# Editing a nanobody against a ribonuclease P protein

A histidine on a helix near the N terminus marked one end of the site studied here, on the ribonuclease P protein component of a Bacillota bacterium. The site ran along that helix and over neighbouring strands to a basic patch.

Target sequence: MKREFRILKHEEFREILSESPFEKSSCFVIHFRKNGNGKLRIGINVGKRNGGAVTRNKIKRQIRNIVSLHFDFAKPLDLIILVRPTYSPSLYRNAEEELKGLWTKIGERNFEKENEH

Starting nanobody: QVQLVESGGGVVQPGRSLRLSCAASGSTFSDLIMGWYRQAPGKQRELVASIGRSGSRKNYADSVKGRFTISRDNSKNTMYLQMNSLKPEDTAVYYCYARAVTEDEDGYWSVYDYWGQGTQVTVSS

The predicted pose of the binder on its target:
Amino acid sequence: MKREFRILKHEEFREILSESPFEKSSCFVIHFRKNGNGKLRIGINVGKRNGGAVTRNKIKRQIRNIVSLHFDFAKPLDLIILVRPTYSPSLYRNAEEELKGLWTKIGERNFEKENEH
Amino acid sequence: QVQLVESGGGVVQPGRSLRLSCAASGSTFSDLIMGWYRQAPGKQRELVASIGRSGSRKNYADSVKGRFTISRDNSKNTMYLQMNSLKPEDTAVYYCYARAVTEDEDGYWSVYDYWGQGTQVTVSS
Repeated sequence: MKREFRILKHEEFREILSESPFEKSSCFVIHFRKNGNGKLRIGINVGKRNGGAVTRNKIKRQIRNIVSLHFDFAKPLDLIILVRPTYSPSLYRNAEEELKGLWTKIGERNFEKENEH
Repeated sequence: QVQLVESGGGVVQPGRSLRLSCAASGSTFSDLIMGWYRQAPGKQRELVASIGRSGSRKNYADSVKGRFTISRDNSKNTMYLQMNSLKPEDTAVYYCYARAVTEDEDGYWSVYDYWGQGTQVTVSS
């Protein structure tokens, strides 16, 4: 996932998490907002309860891979993906299905009205 | 830990006004994002209004724009909802809502949502 699609700044995480709606699953919470940038932007948060530094980096790589395969990078949304403590790398197949489902729900909430015309 | 206490609900005739208050304790009030939700019988809970930490950013549901005003007084740890020109369709239980966003020393973000007990607003003749 290219750096231009990443949210890295502390203040942007706080801003998005503070006032944006979310969708949740057993392993993830995704906060989302429309942006003016014409592209998808994604921040990933993994806490110490998910494991040590090596494990947390592996989780980030897994989530970036799933997002790269299934999310539309032309959609003008900022997403923060909070990885819940129940996730571990062995759950990758379940994570793929959960994130796809969340992406569908988020798309319905933001863009479904375009199909009515 | 945040505790929210609503007041100001009641029964009023259409066209009248009510002012709801929400007192918050247990956290730094100026760090909270706050709002009002409502739930009418047989309906899903819906956002009525929200207000940012400083009070400058405000959002309203379309159904209440121009009639309701959200505000906050950070010196009194209190958020308000001024409800004017009340209609029967405004009848609901109104909930105070707060969100705290924290980051720990390891960069992990946590989001905590808090809800009041709710206060009944009934608009009928």

Binding was never measured; all structures and outcomes came from computational prediction. Residues were numbered sequentially along each chain, without an antibody scheme. Every edit was made in the nanobody, and each variant was compared with the best design so far, called the template.

## 1. Arg53Tyr

Arg53 in CDR2 lay against target Arg14. Tyrosine here was predicted to boost binding, and the variant became the template. The ring kept the contact, probably while relieving repulsion between the two positive charges. Binder Tyr108 also gained contacts with target Gly47 and Asn50.

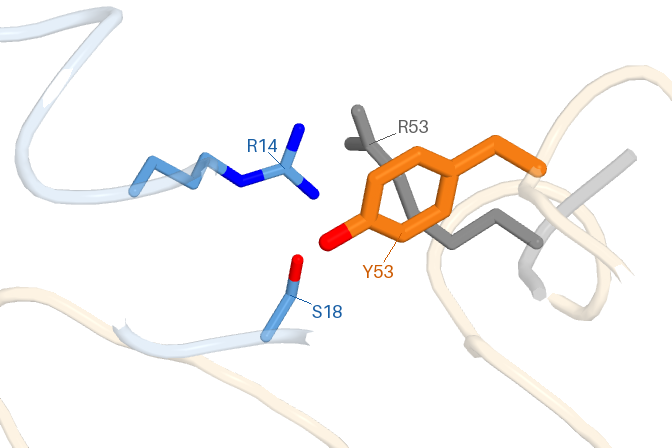
Arg53Tyr beside target Arg14 and Ser18, with the old side chain gray, the new one orange and target residues blue. Throughout, dashed lines are the polar contacts of just the one model drawn; some don't hold up in repeat predictions, and the text doesn't count them.

## 2. Asp106Gly and Trp109Tyr

In CDR3, Asp106 touched target Lys48 and paired with Arg49, while Trp109 nestled among target His10, Phe13, Arg14, Leu17, Asn45 and Leu82. The edits were predicted to diminish binding sharply and were discarded. No reliable pose emerged, leaving the cause unexplained.

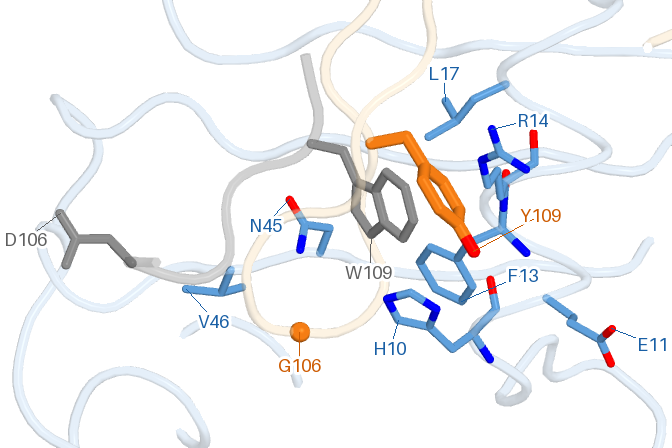
Trp109Tyr and Asp106Gly laid onto the template's pose, with target His10, Phe13, Arg14, Leu17 and Asn45.

## 3. Ile33Ser, Glu103Tyr and Asp106Gly

Ile33 in CDR1 touched target Ser18, Glu103 in CDR3 hydrogen-bonded to target His10, and Asp106 met target Lys48 and Arg49. This combination was predicted to boost binding and was carried forward.

Ser33 added a hydrogen bond to the Ser18 backbone, Tyr103 rested against His10, and Gly106 kept only a backbone bond to Lys48. Binder Asp31 gained a salt bridge to target Arg14. A better fit along the helix may have outweighed the lost Arg49 pairing.

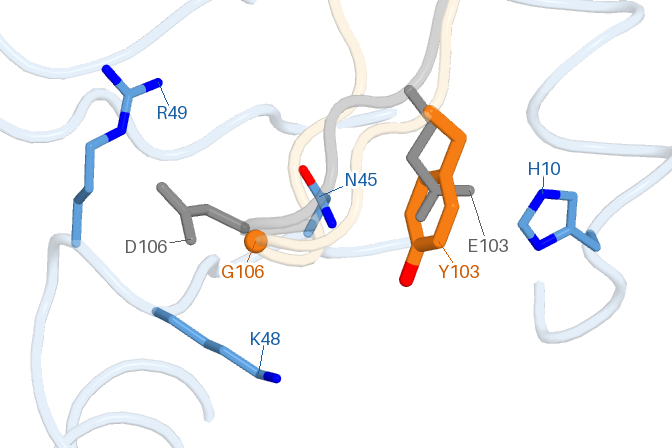
Asp106Gly and Glu103Tyr with target His10, Asn45, Lys48 and Arg49.

## 4. Tyr53Asn, Val101Gln and Gly107Val

Tyr53 covered target Arg14 and Ser18. In CDR3, Val101 touched target Leu17 and Ser18, and the Gly107 backbone bonded to target Asn45. Predicted binding diminished greatly, so the template stood. The variant could not be placed confidently; weaker packing by the polar replacements or crowding at position 107 might have contributed.

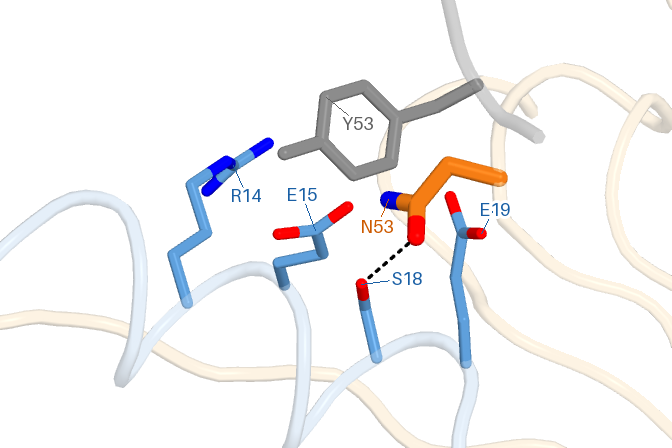
Tyr53Asn with target Arg14, Glu15, Ser18 and Glu19.

## 5. Tyr53Ser and Val111Ile

Tyr53 lay over target Arg14 and Ser18, and Val111 in CDR3 over target Leu17 and His31. The pair was predicted to diminish binding severely and was dropped. In a shifted pose, Ser53 made no lasting contact, Ile111 kept only Leu17, and binder Asp31 lost its salt bridge. Serine was perhaps too small to replace the ring, though neither edit was tested alone.

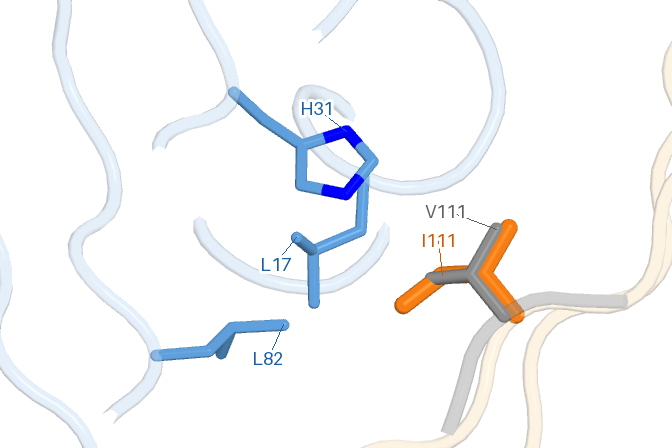
Val111Ile with target Leu17, His31 and Leu82.

## 6. Lys58Ile and Trp109Tyr

Lys58 in CDR2 had no stable target contact, whereas Trp109 sat between the target helix and strands. Together the edits were predicted to boost binding, and both entered the template.

Ile58 stayed off the target. Tyr109 gave up target Arg14 and Leu82 but gained a plausibly helpful hydrogen bond to His10. Both edits from variant 2 had now been accepted, suggesting that their effects depended on the surrounding sequence.

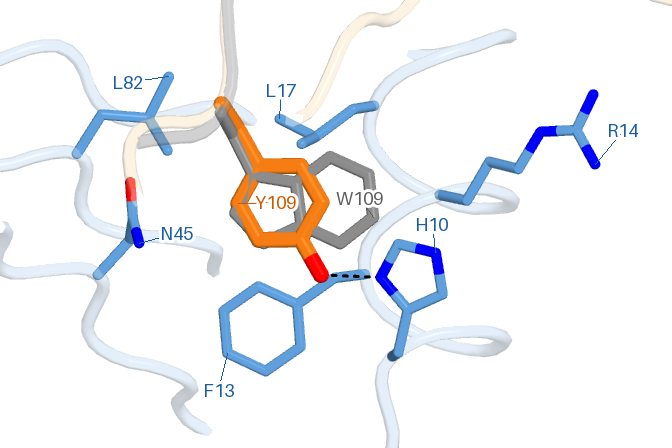
Trp109Tyr with target His10, Phe13, Arg14, Leu17, Asn45 and Leu82.

## 7. Thr28Val, Ser56Asp and Glu105Ser

Thr28 in CDR1 and Ser56 in CDR2 lacked persistent target contacts, and Glu105 in CDR3 merely grazed target Lys48. Predicted binding was essentially unchanged, and the template was retained. The replacements remained equally peripheral, which probably explained the tolerance.

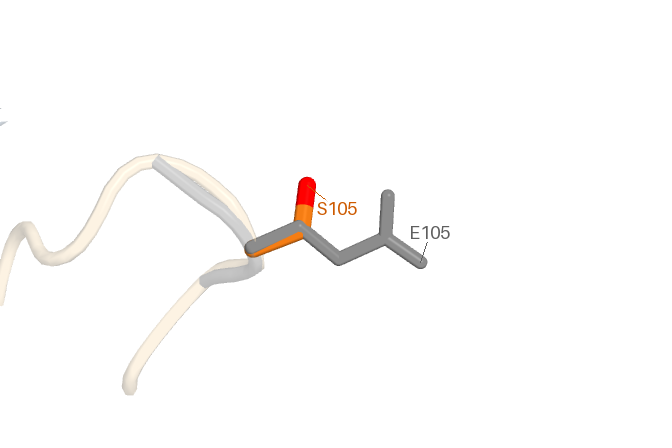
Glu105Ser, with no target residue near enough to draw.

## 8. Tyr53Leu, Arg57His and Tyr109Glu

Tyr53 touched target Arg14 and Ser18, Arg57 in CDR2 formed salt bridges with target Glu15 and Glu19, and Tyr109 contacted target His10, Phe13, Leu17 and Asn45. The variant was predicted to diminish binding drastically and was set aside. It had no dependable pose. Removing a paired charge and placing a carboxylate beside hydrophobic residues were both plausible costs.

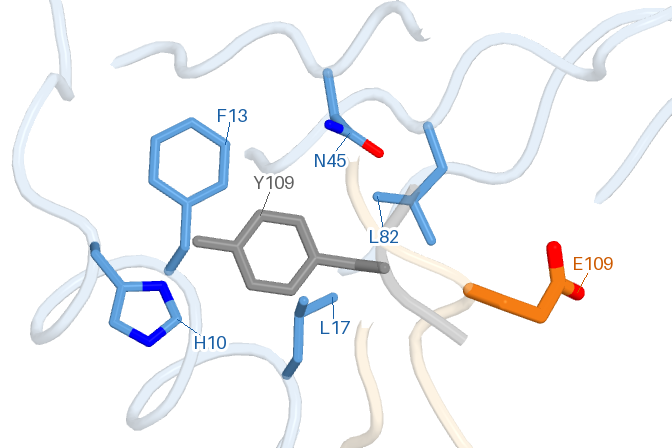
Tyr109Glu laid onto the template's pose, with target His10, Phe13, Leu17, Asn45 and Leu82.

## 9. Tyr108Trp and Tyr109His

Tyr108 in CDR3 hydrogen-bonded to target Gly47, Arg49 and Asn50 and touched Pro85, while Tyr109 filled the pocket beside target Phe13. These edits were predicted to diminish binding strongly, and neither was kept. The pose moved, with Trp108 taking over the pocket and His109 disengaging. This slippage probably disrupted the loop, as binder Gly107 and Val111 also lost contacts.

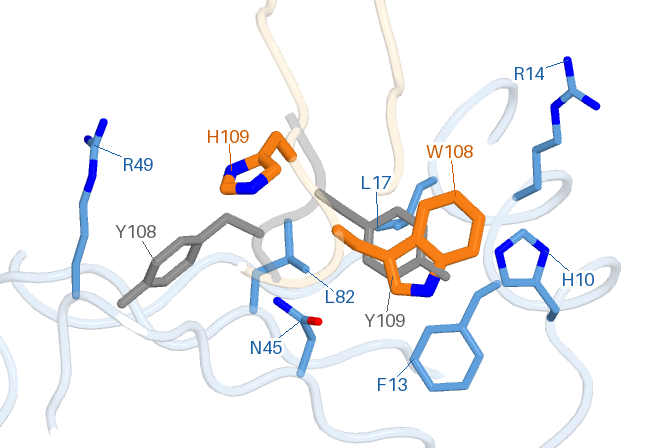
Tyr108Trp and Tyr109His with target His10, Phe13, Arg14, Leu17, Asn45 and Arg49.

## 10. Ser54Thr

Ser54 in CDR2 made no consistent contact with the target. The edit left predicted binding about level and was not adopted. Threonine found no partner either, so its extra methyl group presumably added little.

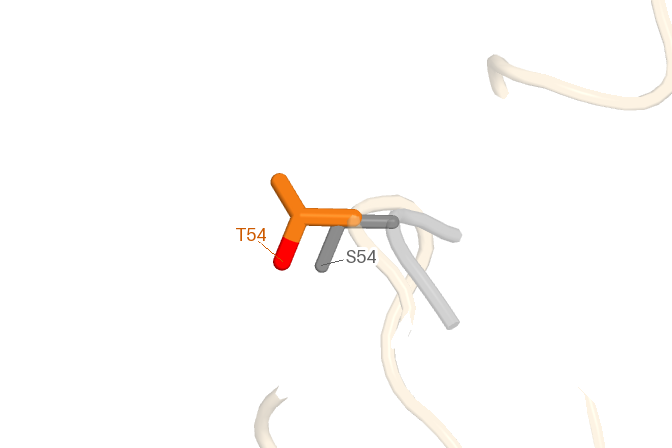
Ser54Thr, with no target residue within drawing range.

## 11. Tyr103His, Gly107Ser and Tyr108Leu

Tyr103 touched target His10, Gly107 bonded to target Asn45, and Tyr108 held target Gly47, Arg49, Asn50 and Pro85. Binding was predicted to diminish steeply, leaving the template in place. His103 and Ser107 kept their partners, but Leu108 reached only Gly47, and binder Gly106 lost its bond to target Lys48. Leucine's lack of a hydroxyl was a likely contributor.

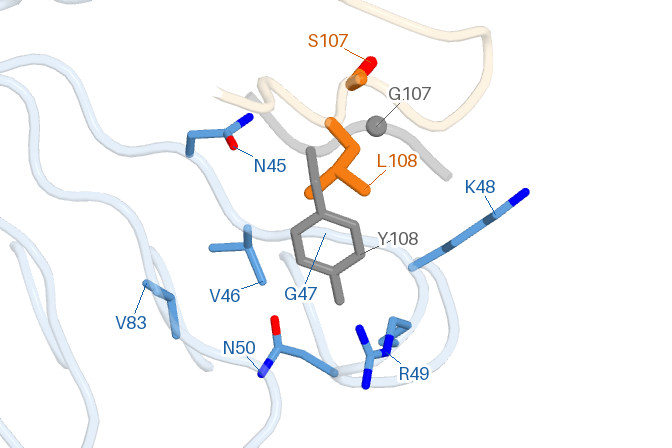
Tyr108Leu and Gly107Ser with target Asn45 through Asn50 and Val83.

## 12. Gly52Ser, Tyr108Gly and Ser110His

Gly52 in CDR2 brushed target Glu19, Tyr108 made its hydrogen bonds around target Asn50, and Ser110 in CDR3 had no regular partner. The edits were predicted to diminish binding and were not retained. Ser52 and His110 added no contacts, while Gly108 only skimmed target Asn45 and Gly47. Losing the tyrosine probably mattered, although the contacts did not explain why this variant suffered less than the previous one.

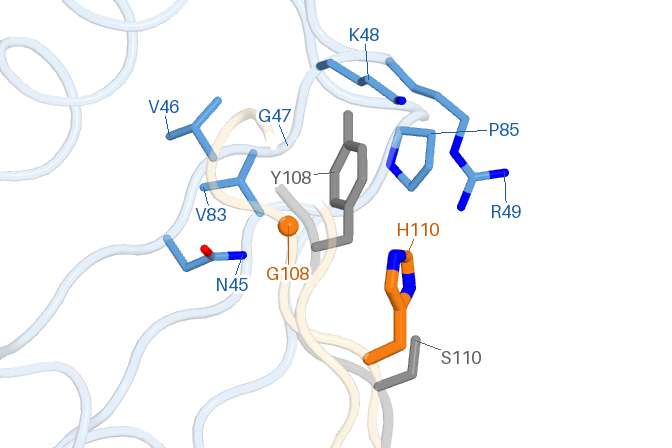
Tyr108Gly and Ser110His with target Asn45 through Arg49, Val83 and Pro85.

## 13. Ala100Leu, Glu105Ser and Gly106Phe

Within CDR3, Ala100 had no settled target contact, Glu105 grazed target Lys48, and Gly106 bonded to that lysine's backbone. The three edits were predicted to boost binding and formed the new template. Phe106 preserved the backbone bond and leaned on target Arg49, while Leu100 and Ser105 gained nothing. Aromatic rings pack well against arginine, making Phe106 a plausible but unisolated cause.

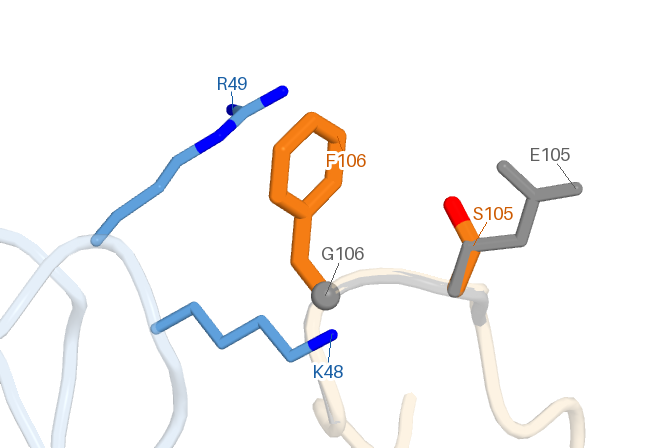
Gly106Phe and Glu105Ser with target Lys48 and Arg49.

## 14. Arg99His

Arg99 in CDR3 hydrogen-bonded to the backbone of target Leu17 and Ser20 and touched Ser18. This single edit was predicted to diminish binding sharply and was rejected. His99 kept only the Ser18 contact, the pose shifted, and binder Ser33 lost its hydrogen bond. Histidine probably lacked the reach and charge that suited arginine to the carbonyls at the helix end.

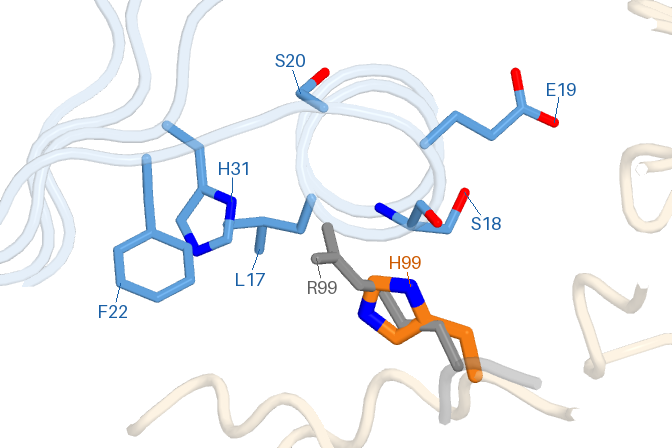
Arg99His with target Leu17 through Ser20, Phe22 and His31.

## 15. Arg99His and Tyr108Asp

Arg99 bonded to target Leu17 and Ser20, and Tyr108 to target Gly47, Arg49 and Asn50. Replacing both was predicted to diminish binding greatly, so the template remained. His99 bonded to Leu17 but not Ser20. Asp108 formed a salt bridge with Arg49, which binder Phe106 no longer touched. The new charge pair apparently could not offset the lost hydrogen bonds and packing.

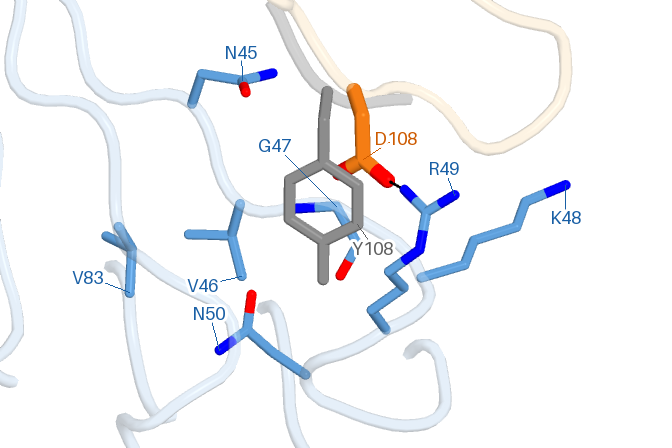
Tyr108Asp with target Asn45 through Asn50 and Val83.

## The final design and the target's preferences

Variant 13 was the best overall, with predicted binding far above that of the starting nanobody. It carried Ile33Ser, Arg53Tyr, Lys58Ile, Ala100Leu, Glu103Tyr, Glu105Ser, Asp106Phe and Trp109Tyr.

Final sequence: QVQLVESGGGVVQPGRSLRLSCAASGSTFSDLSMGWYRQAPGKQRELVASIGYSGSRINYADSVKGRFTISRDNSKNTMYLQMNSLKPEDTAVYYCYARLVTYDSFGYYSVYDYWGQGTQVTVSS

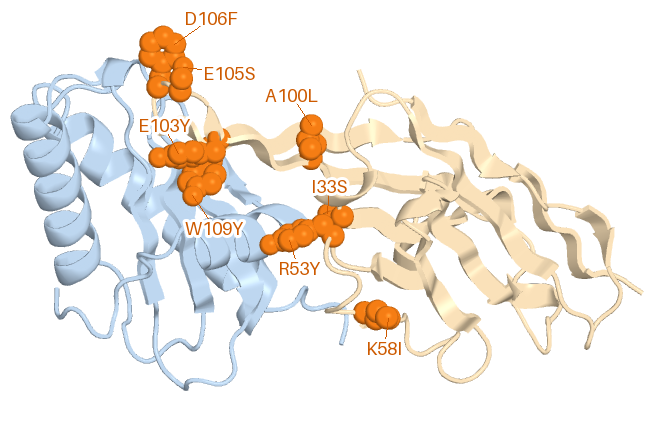
The final complex, with the target pale blue, the binder pale orange and side chains that differ from the start as orange spheres.

Along the target helix, the predictions favored an uncharged aromatic at binder position 53 against Arg14 and a long hydrogen-bond donor, arginine, at 99. The best designs also kept arginine at 57 opposite the target's glutamates and valines at 101 and 111 against its Leu17. Tyrosines at 108 and 109 combined packing with hydrogen bonds to target Asn50 and His10, respectively. Binder Ser33, Tyr103 and Phe106 were favored, though only as parts of combined edits.

The predictions disfavored arginine at 53, histidine at 99, and every combination that removed the ring at 53, replaced Tyr108 or enlarged Gly107. Edits confined to the periphery, at 28, 54, 56 and 105, made little difference.